# Exploring an antibody interface with a Faecalibacterium protein

The target is a predicted transcriptional regulator from Faecalibacterium, possibly a single domain of it.

Target sequence: MIATTRCKGGREQVREYLIEAREKAGLTQQDVANRIGISRQYYQMVETGERQKRMDLSLAGGLSVVLNIPIAEIVQRESAAQESERQEGGAHDAET

Starting antibody Fv, numbered sequentially along each chain: VH: EVQLVESGGGLVKPGGSLKLSCTASGFTFSSYAMSWVRQTPEKRLEWVAFIGRRGKLKYYPDTVKGRFTISRDNAENTLYLQMSSLKSEDTAIYYCARVDDDSMDYWGLGTTLTVSS VL: DIQMTQSPSSLSASLGGRVTITCKASQDIRNILAWYQHKPGKGPRLLIHYASTLAPGIPSRFSGSGSGRDYSFSISNLEPEDVATYYCLQALDDPSFGAGTKLELK

Backbone model:
């Protein structure tokens, strides 16, 4: 369990907390996308971390409402992900 | 430095198949989504495929869906585009591009596919 | 599908001058718009992303603005190396490009 939650590649991993909240709410990706006002494909990429690498406040607020996640939790998880990404960038091997 | 090098282009008859490759260096390949974009003889740019970092999430426009397959080998830092049922309108220069959120920030030099009788 | 209407299709301008290229989207694209420079024999080069943010290493004489459906891109103090074709790209949904603007010097 713990090893799988750390996934490969550090911060640029799936936003599991969004997926879990959506499934707990009984919503499809299309349902969330409709309520936020984006395409299902875009929202799917937000969940996988391919989009919104720095989540904007408007999206965070919308997700808080739609998925019933306290905004403080979204801020905490996204801030932790930002710190992980910064640390991995600084520890990147080879002068690239 | 980020480098993307496409290869595998050539001349193919209509209905044929061809596989393109793109070798990446100078960055952590597995940390980035990738795309293929083509430039037609009319100088239009057309997106043709997207693949997520893990190789699971894949998207295509309707014009190539069912004929083109994007894939990646993160251990070999290589992106692929398998093309089949090729048509003359697939004639283009094919670029691989690194996706960084909402933009494609680095592109290769391209490889040319010509589909002709 | 989001259509991008780019104008003009070609421009001719003098060294040191200023040009402006526009892109209009068929729907609101929420500033998820990039501008690219493309020269023959090279890959496209990212100039601007998120409508107005300069990509790393891009000179400030390149600029972008706009919101909603209407976006503009400008080059000031034109230099010989600016001869190229320029494209806008929306990436709110499946990416789509404008038709391009070929820039030439007089």
């Amino acid at each position: 369990m713990i090893a799988t939650t750390r996934c490969k590649g550090g911060r640029e991993q799936v936003r599991e907390y969004l997926i879990e909240a959506r499934e707990k709410a009984g919503l499809t990706q299309q349902d969330v996308a409709n309520r936020i006002g984006i395409s299902r494909q875009y929202y799917q990429m937000v969940e996988t971390g391919e989009r919104q690498k720095r989540m904007d406040l408007s999206l965070a607020g919308g997700l808080s409402v739609v998925l019933n996640i306290p905004i403080a939790e979204i801020v905490q998880r996204e801030s932790a992900a930002q710190e992980s990404e910064r640390q991995e960038g600084g520890a990147h091997d080879a002068e690239t | 430095e980020v480098q993307l090098v496409e290869s595998g282009g050539g001349l193919v008859k209509p209905g044929g198949s061809l596989k393109l490759s793109c070798t990446a260096s100078g960055f952590t390949f597995s940390s980035y989504a990738m795309s293929w974009v083509r430039q037609t003889p009319e100088k239009r740019l057309e997106w043709v495929a997207f693949i997520g970092r893990r190789g699971k999430l894949k998207y295509y426009p309707d014009t190539v869906k069912g004929r083109f397959t994007i894939s990646r080998d993160n251990a070999e830092n290589t992106l692929y585009l398998q093309m089949s049922s090729l048509k003359s309108e697939d004639t283009a220069i094919y670029y691989c591009a690194r996706v960084d959120d909402d933009s494609m920030d680095y592109w290769g030099l391209g490889t040319t596919l010509t589909v002709s009788s | 599908d989001i259509q991008m209407t780019q104008s003009p299709s070609s421009l001719s301008a003098s060294l040191g001058g200023r040009v402006t290229i526009t892109c209009k989207a068929s729907q609101d694209i929420r500033n998820i718009l990039a501008w690219y420079q493309h020269k023959p024999g090279k890959g496209p080069r990212l100039l601007i992303h998120y409508a107005s943010t300069l990509a790393p290493g891009i000179p400030s004489r390149f600029s972008g603005s706009g919101s909603g459906r209407d976006y503009s891109f400008s080059i000031s103090n034109l230099e010989p190396e600016d001869v190229a074709t320029y494209y806008c790209l929306q990436a709110l949904d499946d990416p789509s490009f404008g038709a391009g603007t070929k820039l030439e010097l007089k």

All structures and binding outcomes described here come from computation, and none has been measured.

## The heavy-chain CDR-H3 and CDR-H1 loops

The first variant carries heavy-chain D101Y, and its predicted binding is much weaker. In the starting design, Asp101 of CDR-H3 rests against target Arg51 and Lys53 and hydrogen-bonds to the backbone of target Gln52 and Lys53. The variant cannot be placed reliably on the target, perhaps because a bulky ring fits poorly where a compact carboxylate meets backbone. The starting design remains the parent, the best design so far and the one receiving the next mutation.

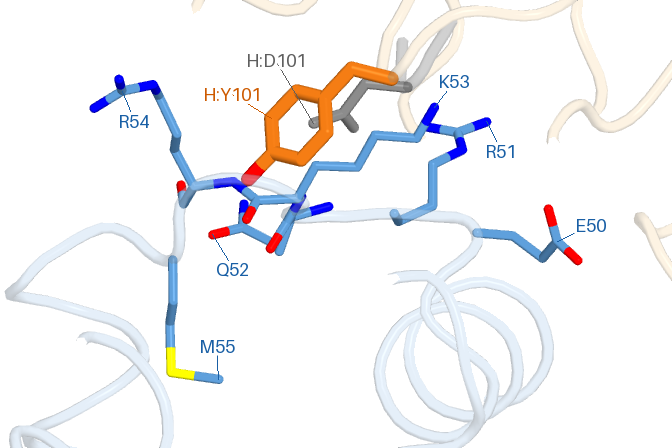
Heavy-chain D101Y is overlaid on the parent's pose near target Arg51, Gln52 and Lys53, with the old side chain gray, the new one orange and target residues blue. Dashes in these pictures mark polar contacts in a single prediction; the description keeps to bonds found in a majority of the models.

Heavy-chain A33S leaves predicted binding about the same. Ala33 in CDR-H1 only grazes target Glu50, whereas serine hydrogen-bonds to it. Elsewhere, heavy-chain Arg54 gains a salt bridge to target Glu12, but heavy-chain Arg53 comes close to the similarly charged target Lys53. The gains may be offset by that repulsion or by the cost of stripping water from polar groups. Alanine stays.

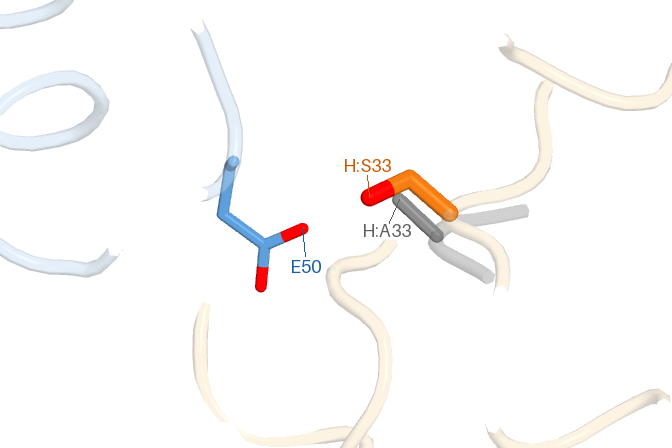
Heavy-chain A33S is shown beside target Glu50.

## Around the light-chain loops

With light-chain L92E, predicted binding is stronger. Leu92 in CDR-L3 lies against target Tyr42, while glutamate instead engages target Ser39 through packing and hydrogen bonds involving the backbone. Light-chain Arg30 also meets target Ile38, and heavy-chain Arg53 trades target Glu12 for Gln13, although CDR-H3 loses some packing. A polar side chain seems to suit the target loop around Ser39, and this variant becomes the parent.

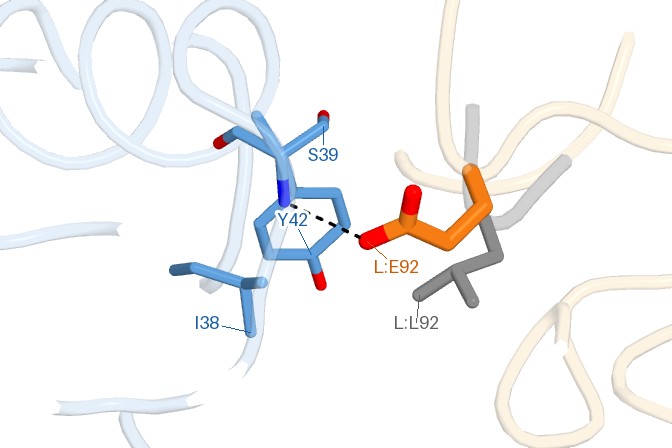
Light-chain L92E is shown with target Ile38, Ser39 and Tyr42.

Light-chain P95D strengthens predicted binding and is carried forward. Pro95 has no consistent contact with the target, and aspartate only brushes target Arg51, so direct contacts explain little. Attraction to the arginine could contribute, as could freeing the loop from the constraint of proline's ring.

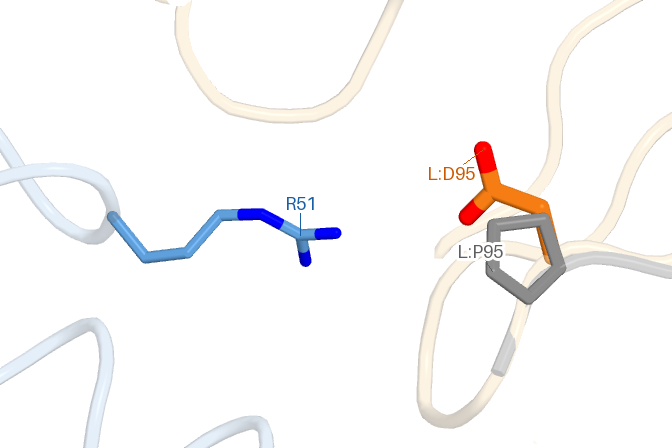
Light-chain P95D is shown near target Arg51.

Light-chain D93H makes predicted binding much weaker. Asp93 sits against target Ser39, and histidine keeps that contact while adding a hydrogen bond to the serine's backbone and packing against target Ile38. However, neighboring light-chain Asp94 loses its hydrogen bonds to target Gln41. Making room for the ring apparently costs more next door than it gains locally, and the mutation is dropped.

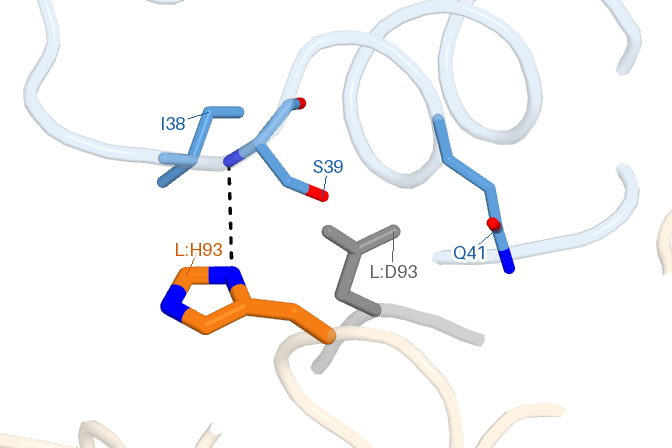
Light-chain D93H is shown with target Ile38, Ser39 and Gln41.

The next variant combines heavy-chain D100N with light-chain D93N and D94N, and predicted binding is stronger. Each mutation removes a negative charge while preserving size and the ability to hydrogen-bond. Heavy-chain position 100 gives up its salt bridge to target Lys53. On the light-chain side, Asn93 still touches target Ser39, Asn94 retains the bonds to target Gln41, and Glu92 gains a further hydrogen bond to Ser39. Less crowding of negative charge may help CDR-L3 settle, but no single mutation can be credited. All three pass into the parent.

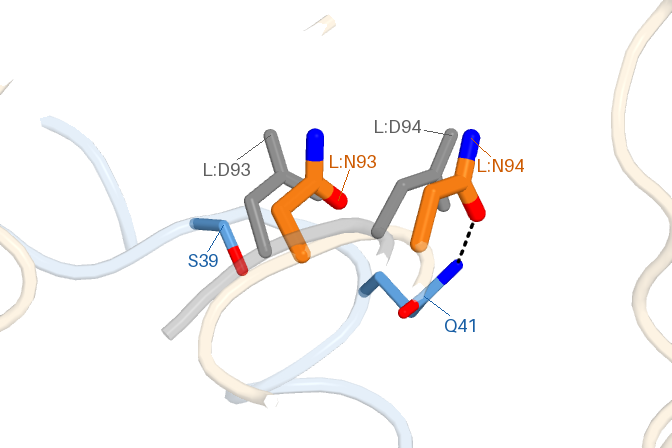
Light-chain D93N and D94N are shown with target Ser39 and Gln41.

For light-chain I32F, predicted binding is far weaker. Both isoleucine and phenylalanine at this CDR-L1 position contact target Tyr42, but in the variant light-chain Glu92 loses its packing and some hydrogen bonding with target Ser39. The larger ring probably disturbs the fit of the adjacent loop, even though the position stays hydrophobic. The parent keeps Ile32.

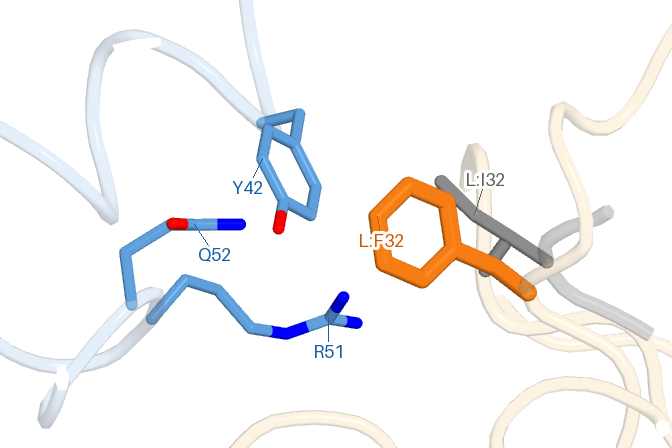
Light-chain I32F is shown with target Tyr42, Arg51 and Gln52.

## Heavy-chain CDR-H2 and its neighbors

Heavy-chain T28S has no appreciable effect on predicted binding. Thr28 in CDR-H1 makes no lasting contact, while serine touches target His92 near the end of the target chain. A contact with this possibly mobile tail may be worth little, and threonine is retained.

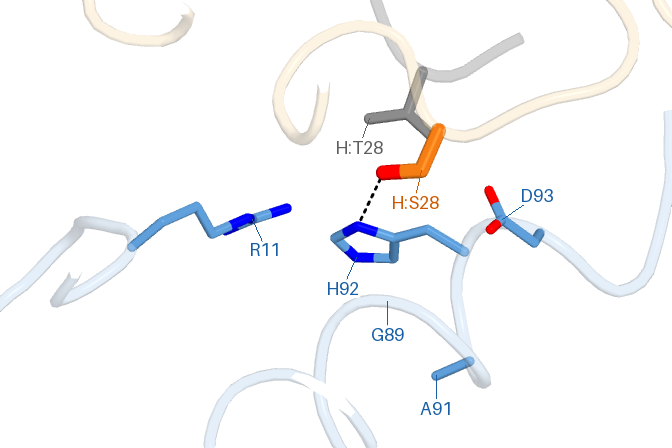
Heavy-chain T28S is shown with target Arg11, Ala91, His92 and Asp93.

Heavy-chain L57G gives much weaker predicted binding. Leu57 in CDR-H2 nestles against Gln44 and Thr48 on a target helix, and the glycine variant has no dependable binding pose. Glycine removes the packing surface and loosens the backbone, either of which could account for the loss. Leucine stays.

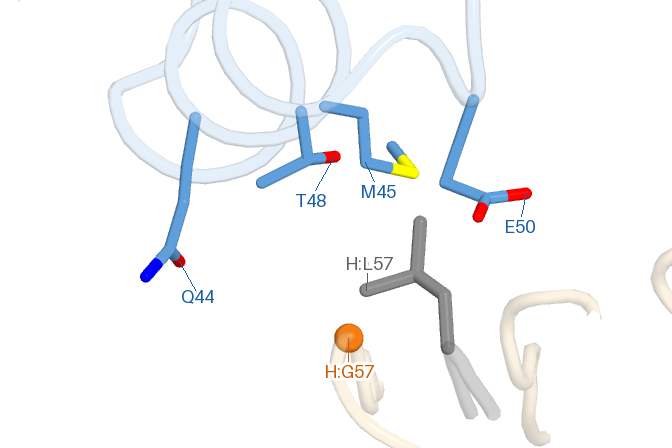
Heavy-chain L57G is shown with target Gln44, Met45, Thr48 and Glu50.

After heavy-chain F50L, predicted binding is much weaker. Phe50 in CDR-H2 presses against target Met45 and Glu50, whereas the leucine variant yields no convincing arrangement of the complex. Aromatic rings pair well with methionine, so this site may need the broad, flat ring as well as its hydrophobicity. The parent is unchanged.

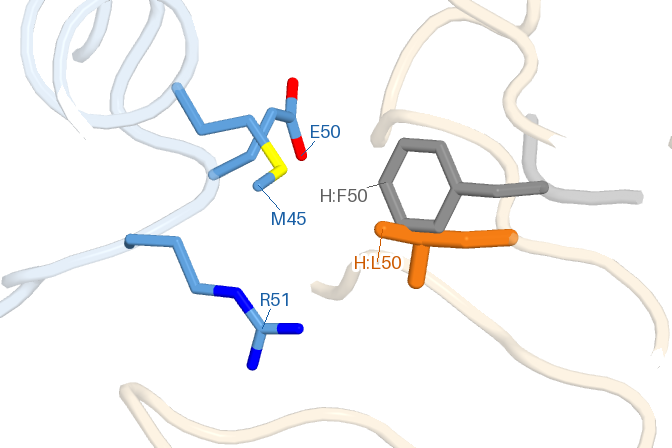
Heavy-chain F50L is shown with target Met45, Glu50 and Arg51.

Together, heavy-chain Y32K, R54W and D102L weaken predicted binding greatly. In the parent, Arg54 contacts target Arg11, while Tyr32 and Asp102 skim target Lys53 and Arg51, respectively. The variant docks differently: Trp54 meets target Glu16, Ile19 and Glu20, Leu102 meets target Gly26, and Lys32 has no stable partner. Adding lysine and removing aspartate near basic target residues may disfavor the original pose, but the effects cannot be separated. None of the mutations is kept.

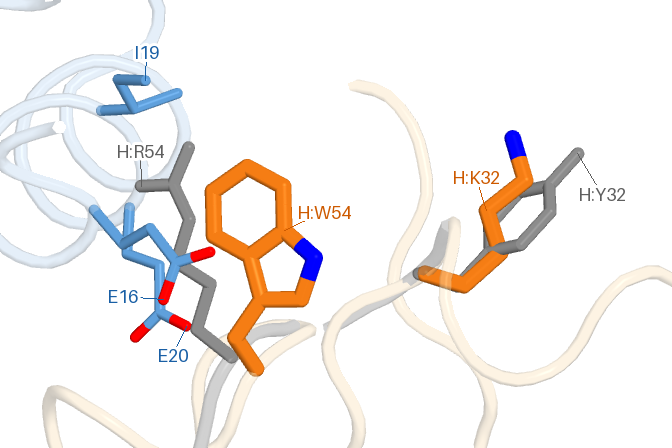
Heavy-chain R54W and Y32K are shown with target Glu16, Ile19 and Glu20, with the parent overlaid on the variant's pose.

Heavy-chain R54E leaves predicted binding essentially level with the parent's. Glutamate lies against target Arg11 just as arginine does. Reversing the charge beside an arginine looks attractive, but no salt bridge appears, suggesting that charge matters little here. Arg54 remains.

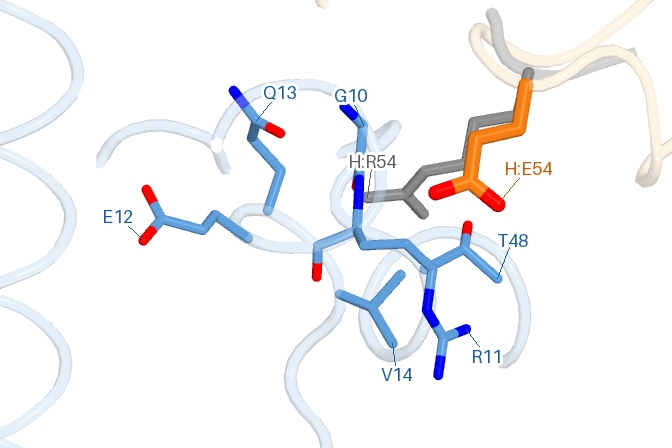
Heavy-chain R54E is shown with target Arg11, Glu12, Gln13 and Val14.

## Heavy-chain position 59 and light-chain position 92

With heavy-chain Y59F, predicted binding is about the same. Tyr59 contacts target Gln41 and Met45 and hydrogen-bonds to target Gln44. Phenylalanine loses that bond but packs against all of these residues, and heavy-chain Leu57 gains contact with target Met45. The ring therefore seems to matter more than its hydroxyl. The parent retains tyrosine.

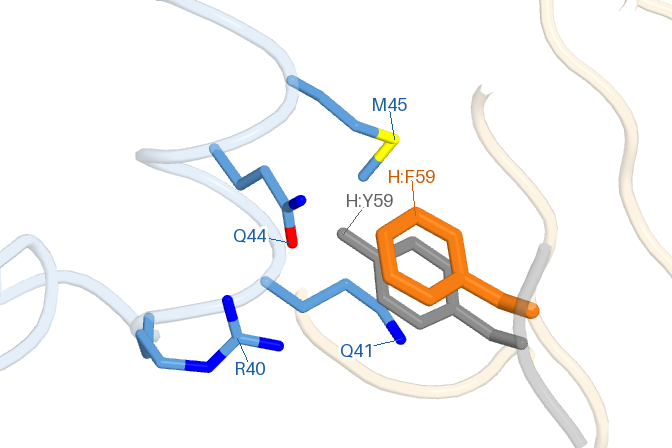
Heavy-chain Y59F is shown with target Gln41, Gln44 and Met45.

Combining heavy-chain A33L and Y59R with light-chain E92T makes predicted binding far weaker. No reliable pose emerges, so the new contacts are unknown. The variant enlarges a small residue beside target Glu50, replaces the ring against target Met45 with a charged side chain, and removes the glutamate bonded to target Ser39. Any of these could contribute, and the combination is discarded.

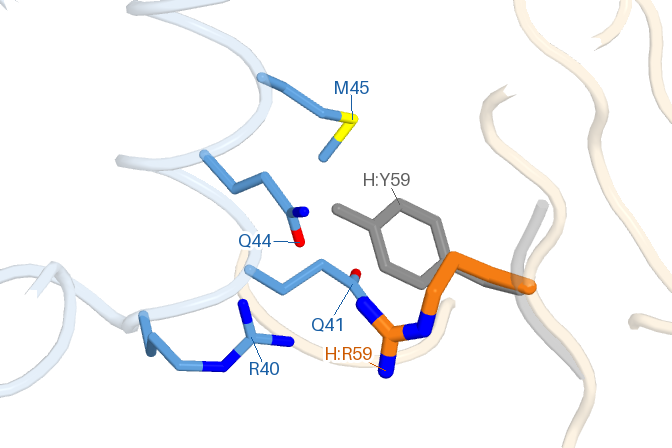
Heavy-chain Y59R is overlaid on the parent's pose near target Arg40, Gln41, Gln44 and Met45.

A variant with heavy-chain T28Q and Y59N plus light-chain E92L shows much weaker predicted binding. Heavy-chain position 28 still has no regular partner, and Asn59 scarcely reaches target Gln41 and Met45. Light-chain Leu92 contacts target Ile38 and Tyr42 in place of Ser39. The pose shifts, and light-chain Asn94 loses its bonds to target Gln41. New contacts, including a salt bridge from light-chain Asp95 to target Arg51, apparently fail to compensate. The loss cannot be assigned to one mutation, and the parent stands.

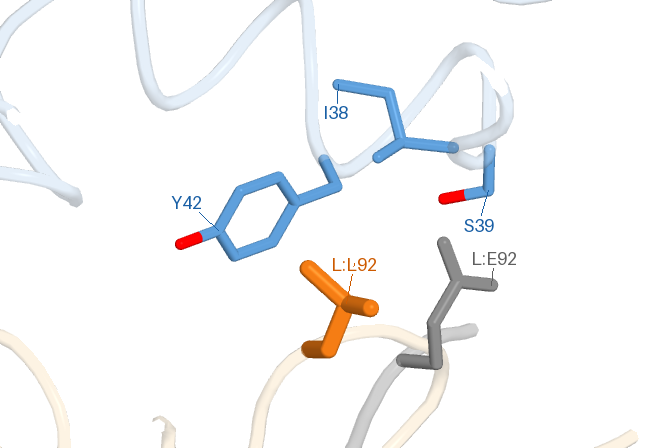
Light-chain E92L is shown with target Ile38, Ser39 and Tyr42.

On its own, light-chain E92T leaves predicted binding much weaker. Threonine makes only glancing contact with target Ser39 and Tyr42, and the hydrogen bonds of Glu92 disappear. Heavy-chain Asp101 also loses its packing against target Arg51. Threonine is polar but probably too short to stand in for glutamate, and it is not adopted. This mutation could suffice to explain the loss in the earlier combination containing it, though its companions there may also be harmful.

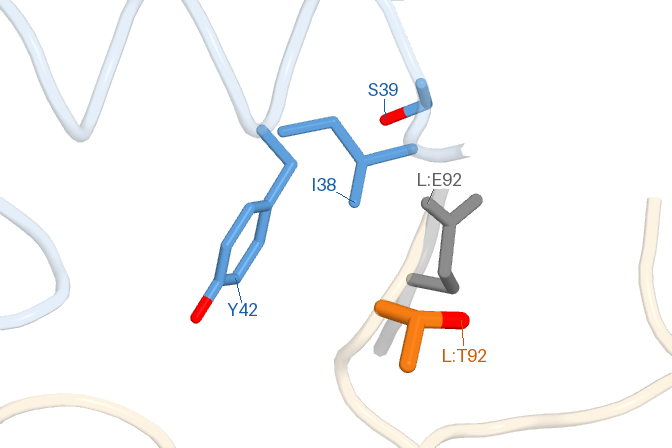
Light-chain E92T is shown with target Ile38, Ser39 and Tyr42.

## The whole interface

The best design overall carries heavy-chain D100N and light-chain L92E, D93N, D94N and P95D. Its predicted binding is much stronger than that of the starting design, and the interface is modelled with moderate confidence.

Final sequence: VH: EVQLVESGGGLVKPGGSLKLSCTASGFTFSSYAMSWVRQTPEKRLEWVAFIGRRGKLKYYPDTVKGRFTISRDNAENTLYLQMSSLKSEDTAIYYCARVNDDSMDYWGLGTTLTVSS VL: DIQMTQSPSSLSASLGGRVTITCKASQDIRNILAWYQHKPGKGPRLLIHYASTLAPGIPSRFSGSGSGRDYSFSISNLEPEDVATYYCLQAENNDSFGAGTKLELK

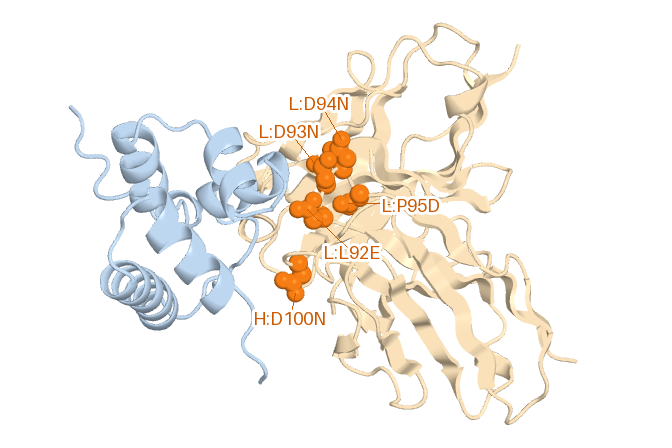
The final complex is shown with the target pale blue, the binder pale orange and side chains that differ from the start as orange spheres.

Against target Ser39 and Gln41, the predictions favor a polar light-chain CDR-L3, with glutamate at 92 and aspartate at 95. Asparagines at light-chain 93 and 94 are favored as a set with heavy-chain Asn100. Light-chain Ile32 offers target Tyr42 a hydrophobic partner of suitable size.

Around target Met45, the predictions favor substantial heavy-chain packing from Phe50, Leu57 and an aromatic ring at 59. The target stretch from Arg51 to Lys53 appears to want a compact hydrogen-bonding partner, supplied by heavy-chain Asp101. The single mutations tried at heavy-chain 28, 33 and 54 make little difference.

The predictions argue against shrinking heavy-chain Phe50 or Leu57, shortening light-chain Glu92, or introducing rings at heavy-chain 101 and light-chain 32 or 93. They favor side chains that fit their own site while leaving their neighbors' hydrogen bonds intact.